# Refining a minibinder against a peroxiredoxin

The target is a peroxiredoxin from Micrococcaceae.

Target sequence: MVTGSSLPAPAAGQHAPAFALSNQYGELIESSAMGEDAFFLVFYPFAFSAVCGSELEELQKIHSEFTAQGVRILGISVDHKFALRTYAEQIHCGFDLLADFWPHGAVAKRYGAFNLESGAATRNTFLIQGERIIDSFSSPIHQARAITRYRQALELLK

Starting binder, the first reference: DKEIEEIIKMLKINIEALIELINEYEEVRNEIKRKGSKEKEEKLKYLGIQIGRFMAEIRKTYEKLIKKINQ

Here is the predicted structure of the unmutated complex.
Amino acid sequence: MVTGSSLPAPAAGQHAPAFALSNQYGELIESSAMGEDAFFLVFYPFAFSAVCGSELEELQKIHSEFTAQGVRILGISVDHKFALRTYAEQIHCGFDLLADFWPHGAVAKRYGAFNLESGAATRNTFLIQGERIIDSFSSPIHQARAITRYRQALELLK
Amino acid sequence: DKEIEEIIKMLKINIEALIELINEYEEVRNEIKRKGSKEKEEKLKYLGIQIGRFMAEIRKTYEKLIKKINQ
């Protein structure tokens, strides 16, 4: 892979790269349609992995804390929408899972959340509002992101 | 038995999704035949990877069903 695909992740205060991706149901989810609504963009490597499953299941358990404040959760991986539909059913996921399948990992690359060797997304989370990065955090590939870190990020919107 | 019914439902959903992935694979392959494209050949590679991962999940779901039936 030539260098131009390995961008640094945007930092807090910087512009959030735009996206328009299908969710697991084939519905188009556009960042431009969010307006001033805040959302978490949660990159993860692949559907059906144990770490990804437990992580997203934990987020689903506390999903009401986010929706009570008008904050959406958007999961995003390089999987095809049909795989994401099955995955969402398997883990009882009630929030959107976005398919960054084709062009492969294009959104992940813009967010500096793409691993060139594996061809998959990394474990980066961005809190986005008004097309700006409010907060971001990550974990190594084999470690789930802590729920407490999500709650800390959520406090920044108050 | 509700647990067995849920596993069977999940298996049906998985199989339907696999059929759709294979249909898209066939469509892309036919597009390559009509007008070759390295971009579409790469898309076919990733569709193949997705099919393979999905087949593994179907197998795991079936194994859960067999274990439950044998209890």

All structures here are predicted, and every binding outcome is computed from them rather than measured.

## 1. E57F

Problem: Binder Glu57 lies against target Phe48 and hydrogen-bonds to target Gln90. What does E57F do?

Solution: Predicted binding is essentially unchanged, so the reference stays. The ring meets target Phe48, Thr86 and Gln90, and the added packing may simply offset the lost hydrogen bond.

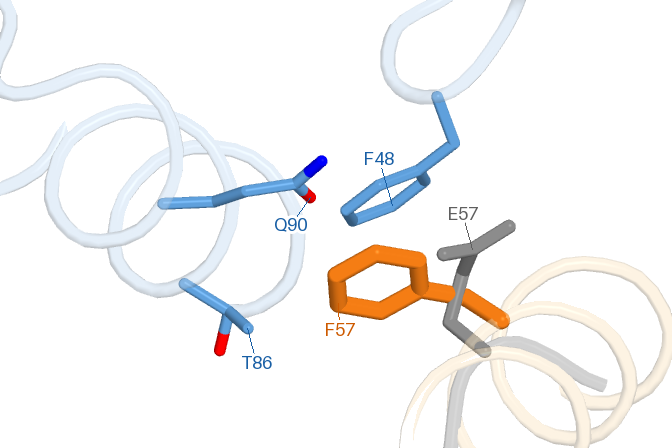
E57F beside target Phe48, Thr86 and Gln90, with the old side chain gray, the new one orange and target residues blue. The close-ups each come from a single predicted structure, whose polar contacts are dashed; the description keeps to bonds found in a majority of the models.

## 2. I13L

Problem: Ile13, in the binder's first helix, only grazes target Thr86 and Glu89. Does I13L matter?

Solution: Predicted affinity increases, and this mutant becomes the reference. Leu13 rests against target Glu89, while binder Ala17 gains contact with target Phe82. Moving the branch away from the backbone probably helps the helix fit.

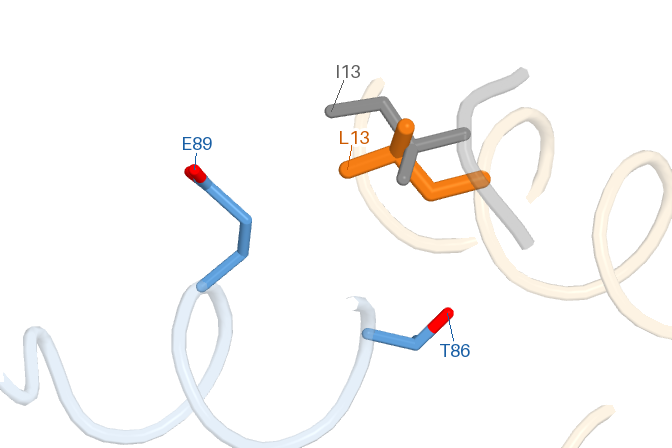
I13L beside target Thr86 and Glu89.

## 3. K9R, E20G, E57I

Problem: Binder Lys9 brushes target Glu89, while Glu20 and Glu57 lean on target Phe82 and Phe48, respectively. What follows from K9R, E20G and E57I?

Solution: The trio is predicted to strengthen binding and is carried forward. Arg9 forms a salt bridge with target Glu89, Gly20 hardly reaches Phe82, and Ile57 keeps the Phe48 contact. The charge pair and a nonpolar neighbor for Phe48 are plausible contributors, though neither is isolated.

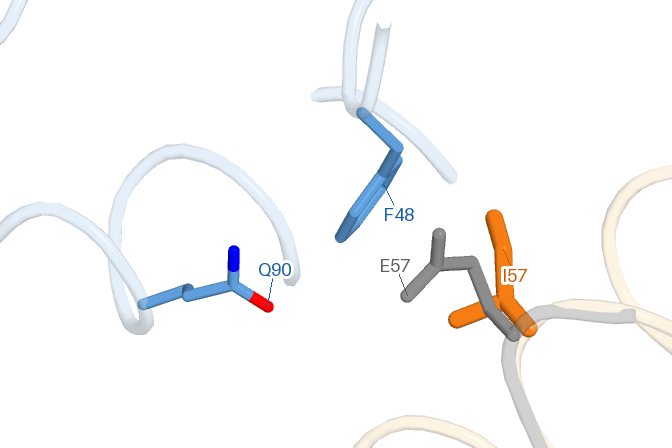
E57I beside target Phe48 and Gln90.

## 4. L13I, R53F, F54E

Problem: Binder Leu13 touches target Glu89. In the second helix, Arg53 meets target Phe46, and Phe54 covers target Phe48, Ala83 and Thr86. How do L13I, R53F and F54E fare?

Solution: Predicted affinity is about the same, and the reference stands. Glu54 makes only faint contact, but Phe53 retains target Phe46, Ile13 meets target Thr86 and Glu89, and binder Asn14 also reaches Thr86. Gains on one helix may balance losses on the other.

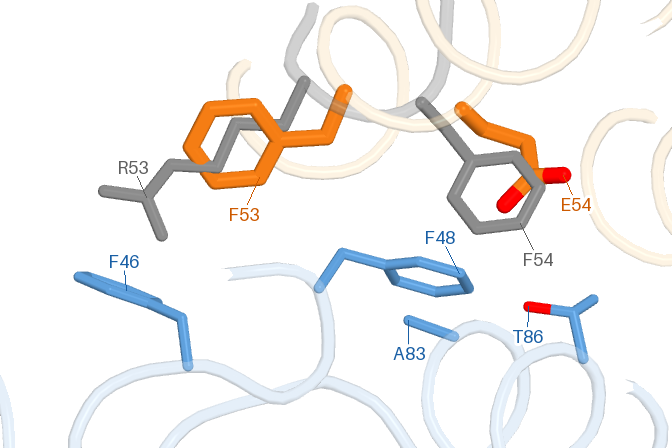
F54E and R53F with target Phe46, Phe48, Ala83 and Thr86.

## 5. E39D, K43Y

Problem: Binder Glu39 and Lys43 both lie against target Trp102. What happens with E39D and K43Y?

Solution: Predicted binding holds level, so neither is kept. Tyr43 contacts target Phe101 and Trp102, but the shorter Asp39 loses its hold, and binder Glu24 stops packing against target His80. These effects may cancel.

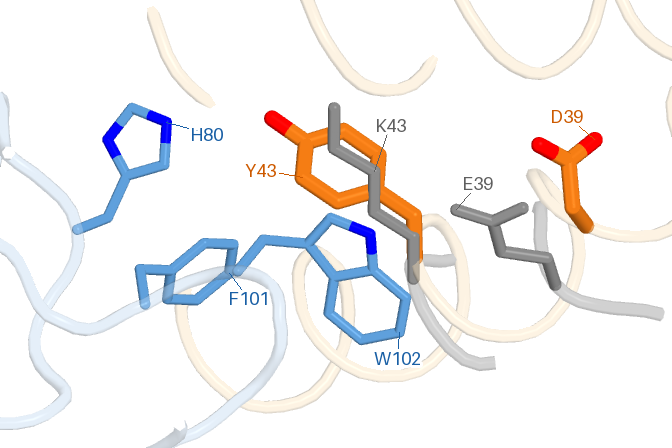
K43Y and E39D with target His80, Phe101 and Trp102.

## 6. R9F, E24Q, E39M

Problem: Binder Arg9 pairs with target Glu89, Glu24 hydrogen-bonds to target His80, and Glu39 touches target Trp102. What do R9F, E24Q and E39M bring?

Solution: They are predicted to weaken binding and are dropped. Met39 still meets Trp102, but Phe9 and Gln24 only skim the target. Losing both the salt bridge and the hydrogen bond is the likely cost.

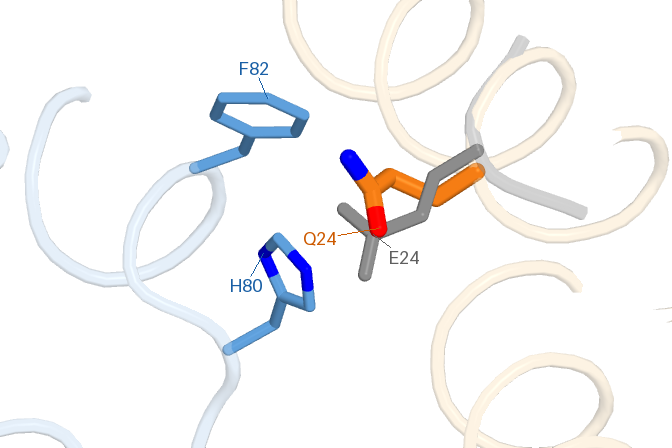
E24Q beside target His80 and Phe82.

## 7. E42K, Q50E

Problem: Binder Glu42 touches target Trp102. Binder Gln50 sits against target His80 and Phe101, hydrogen-bonding to the His80 backbone. What comes of altering charge with E42K and Q50E?

Solution: Predicted affinity hardly moves, and the reference remains. Lys42 keeps the tryptophan contact. Glu50 loses Phe101 and lies near the negative target Asp79, but the backbone bond persists, perhaps explaining the tolerance.

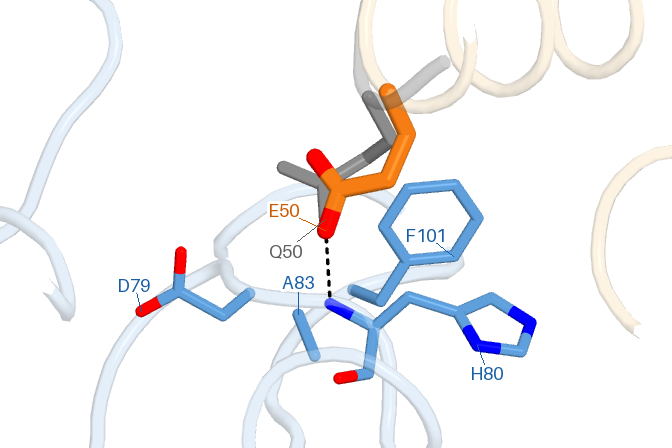
Q50E among target Asp79, His80, Ala83 and Phe101.

## 8. Y46F, L47I, F54W

Problem: Binder Tyr46 spans target Phe101, Trp102 and His104, Leu47 also meets Phe101, and Phe54 covers target Phe48, Ala83 and Thr86. What is the effect of Y46F, L47I and F54W?

Solution: Predicted binding is sharply reduced, and the mutant is discarded. It cannot be placed reliably on the target, so contacts offer no explanation. The missing hydroxyl, altered branching or larger ring could each be responsible.

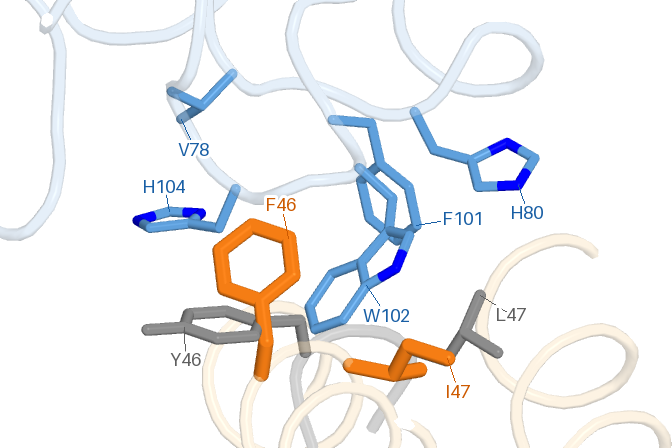
Y46F and L47I with target His80, Phe101, Trp102 and His104.

## 9. N14T, G20A, E42K

Problem: Binder Asn14 and Gly20 lightly touch target Thr86 and Phe82, respectively, and Glu42 rests on target Trp102. Where do N14T, G20A and E42K lead?

Solution: Predicted affinity is lower, so the reference stays. Ala20 now sits against Phe82 and the other contacts persist, leaving the decline unexplained. Threonine's branched side chain might fit poorly in this helix.

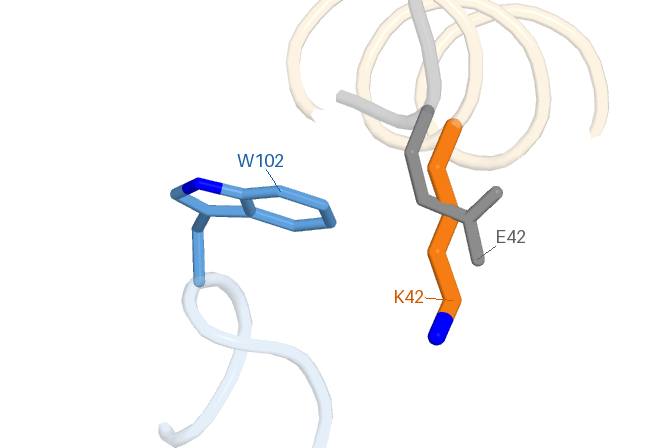
E42K beside target Trp102.

## 10. R9G, Y46T, Q50N

Problem: Binder Arg9 pairs with target Glu89, Tyr46 spans target Phe101, Trp102 and His104, and Gln50 bonds to the target's His80 backbone. What about R9G, Y46T and Q50N?

Solution: Predicted affinity decreases steeply, and none is retained. Gly9 loses the salt bridge, Thr46 misses His104, and Asn50 loses the backbone bond. All three seem too short to reach those partners.

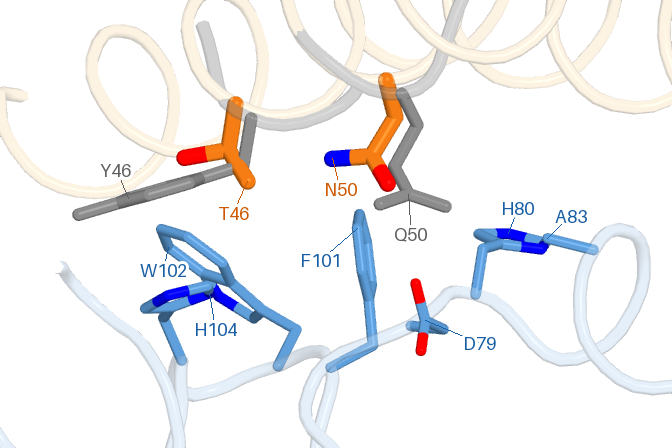
Y46T and Q50N with target His80, Phe101, Trp102 and His104.

## 11. L21I, E42I, L47A

Problem: Binder Leu21 nestles against target His80 and Phe82, Glu42 against target Trp102, and Leu47 against target Phe101. How does the interface take L21I, E42I and L47A?

Solution: The set is predicted to diminish binding greatly and is left behind. Both isoleucines keep their contacts, but Ala47 scarcely reaches Phe101, and binder Tyr46 loses Trp102. Thinner packing on these aromatics is a likely cause, though the isoleucines may contribute.

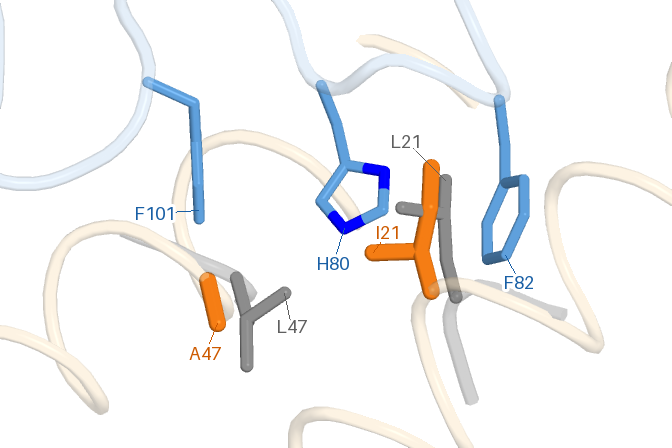
L21I and L47A with target His80, Phe82 and Phe101.

## 12. Y46Q, Q50D, R53A

Problem: Binder Tyr46 covers target Phe101, Trp102 and His104, Gln50 bonds to the target's His80 backbone, and Arg53 touches target Phe46. What do Y46Q, Q50D and R53A do?

Solution: Predicted affinity is far lower, and the reference stands. No dependable bound arrangement emerges. Removing a ring and shortening two other side chains may strip too much from the second helix.

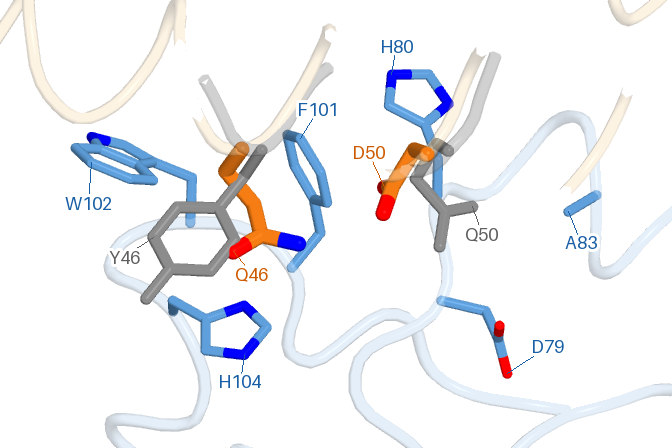
Q50D and Y46Q with target Asp79, His80, Phe101, Trp102 and His104.

## 13. R9I, L13Q, Q50E

Problem: Binder Arg9 and Leu13 both engage target Glu89, while Gln50 meets target His80 and Phe101. What results from R9I, L13Q and Q50E?

Solution: Predicted binding is reduced, so the mutant is set aside. Gln13 hydrogen-bonds to Glu89 and Glu50 keeps its backbone bond, but the salt bridge disappears. Binder Met10 and Arg53 also lose target Glu89 and Phe46, respectively. Since Q50E is tolerated in mutant 7, the first-helix mutations are likelier causes.

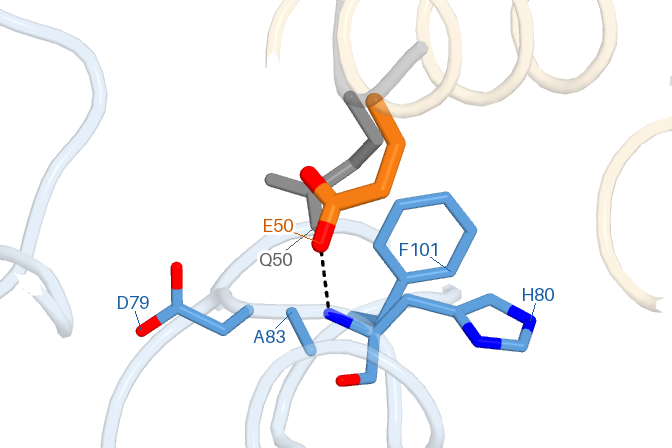
Q50E with target Asp79, His80, Ala83 and Phe101.

## 14. R9Q, I57R

Problem: Binder Arg9 pairs with target Glu89, and Ile57 touches target Phe48. What if R9Q and I57R relocate the arginine?

Solution: The pair is predicted to weaken binding and is not kept. Arg57 retains Phe48 and hydrogen-bonds to target Gln90, while Gln9 has no lasting contact. The new bond apparently cannot replace the salt bridge.

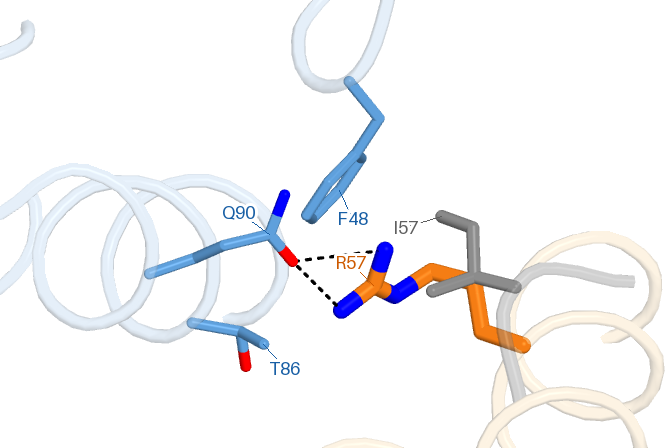
I57R beside target Phe48, Thr86 and Gln90.

## 15. N14E, G20K, K43Y

Problem: Binder Asn14 and Gly20 graze target Thr86 and Phe82, respectively, and Lys43 lies on target Trp102. How do N14E, G20K and K43Y perform?

Solution: Together they are predicted to boost binding, giving a new reference. Glu14 still only grazes Thr86, but Lys20 settles against Phe82, and Tyr43 meets target Phe101 and Trp102. Binder Glu39 gains a hydrogen bond to Trp102, while binder Glu24 loses packing against target His80. Fuller coverage of the aromatics may explain the gain.

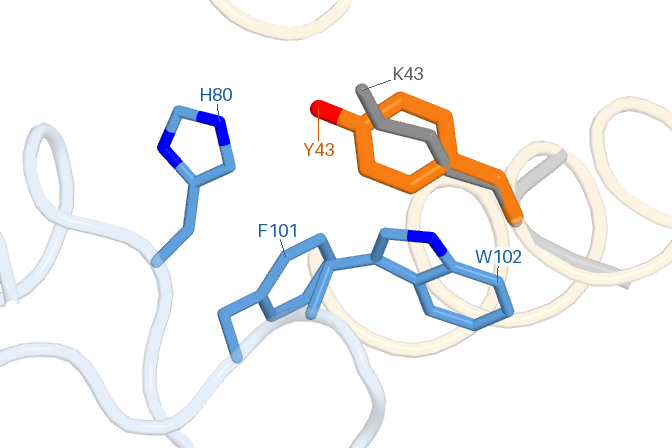
K43Y with target His80, Phe101 and Trp102.

## 16. M10D, Q50E

Problem: Binder Met10 touches target Gln90, and Gln50 bonds to the target's His80 backbone. What happens when M10D and Q50E add two acids?

Solution: Predicted affinity is higher, and both join the reference. Asp10 makes a backbone hydrogen bond with Gln90, and binder Glu14 bonds to Gln90 too. Glu50 keeps its bond and touches target Phe101, despite the like charge of target Asp79 nearby. The Gln90 bonds plausibly help, though M10D is never tested alone.

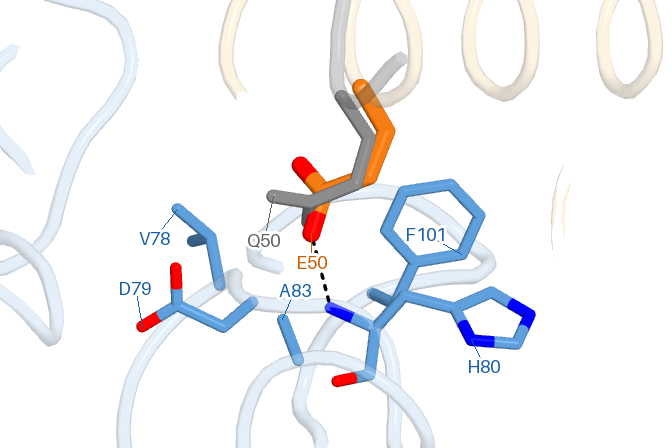
Q50E among target Val78, Asp79, His80, Ala83 and Phe101.

## 17. E39D, R59K

Problem: Binder Glu39 touches and hydrogen-bonds to target Trp102, whereas binder Arg59 has no consistent target partner. Do E39D and R59K change anything?

Solution: Predicted binding is about the same, and neither is adopted. Neither new residue holds a target contact, suggesting that the Glu39 bond is dispensable.

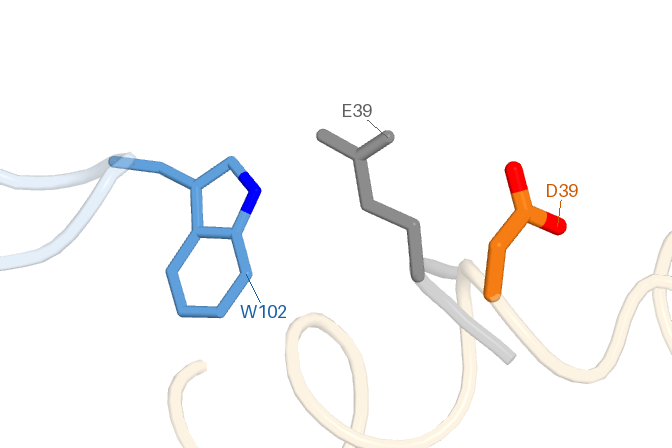
E39D beside target Trp102.

## 18. E24Q

Problem: Binder Glu24 hydrogen-bonds to target His80. What does E24Q do alone?

Solution: Predicted affinity decreases sharply, so Glu24 stays. The mutant has no trustworthy placement from which to read contacts. Glutamine is nearly the same size but neutral, which suggests that His80 favors a charged hydrogen-bond acceptor.

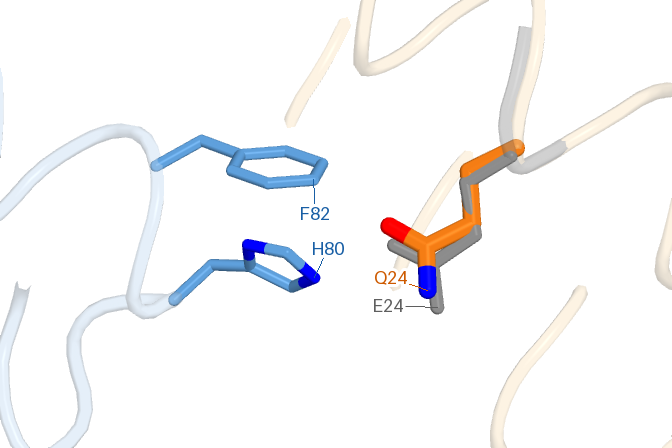
E24Q overlaid on the reference pose, beside target His80 and Phe82.

## 19. K20G

Problem: Binder Lys20 lies along target Phe82. What follows when K20G removes the side chain?

Solution: Predicted binding is effectively unchanged, and the reference stays. Gly20 hardly touches Phe82, but binder Ala17 picks up that contact and may compensate.

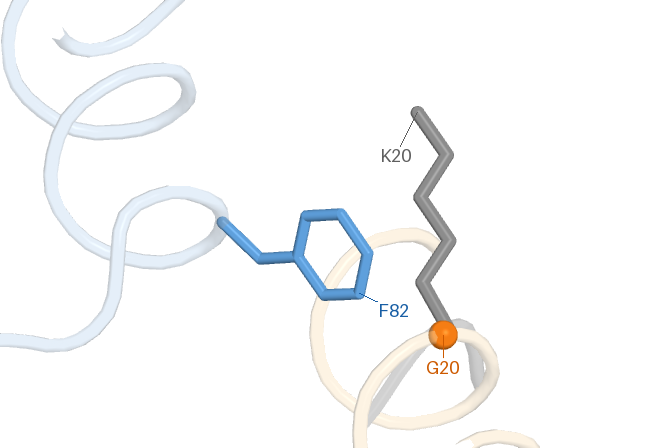
K20G beside target Phe82.

## What this target wants

The best design is mutant 16, with far higher predicted affinity than the start. It carries K9R, M10D, I13L, N14E, E20K, K43Y, Q50E and E57I.

Final sequence: DKEIEEIIRDLKLEIEALIKLINEYEEVRNEIKRKGSKEKEEYLKYLGIEIGRFMAIIRKTYEKLIKKINQ

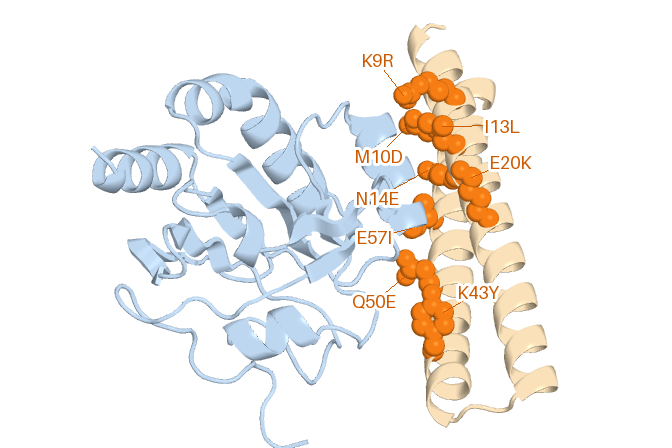
The final complex, with the target pale blue, the binder pale orange and side chains that differ from the start as orange spheres.

On the binder's first helix, the predictions favor Glu24 facing target His80 and leucine over isoleucine at position 13, both supported by single mutations. Combined mutations point to Arg9 near target Glu89, although its salt bridge gives way to a hydrogen bond with that residue's backbone in the final model. They also support Asp10 and Glu14 bonding to target Gln90.

On the second helix, the predictions favor aromatic and bulky nonpolar side chains, with Tyr43, Tyr46 and Leu47 covering target Phe101, Trp102 and His104. Glutamine or glutamate at position 50 reaches the target's His80 backbone. Binder Phe54 and Ile57 cover target Phe48, though these positions appear more tolerant, as do 20 and 39.

The predictions argue against neutralizing binder Glu24, and against combinations that replace Arg9, alter Tyr46 or Leu47, or shorten the side chain at position 50.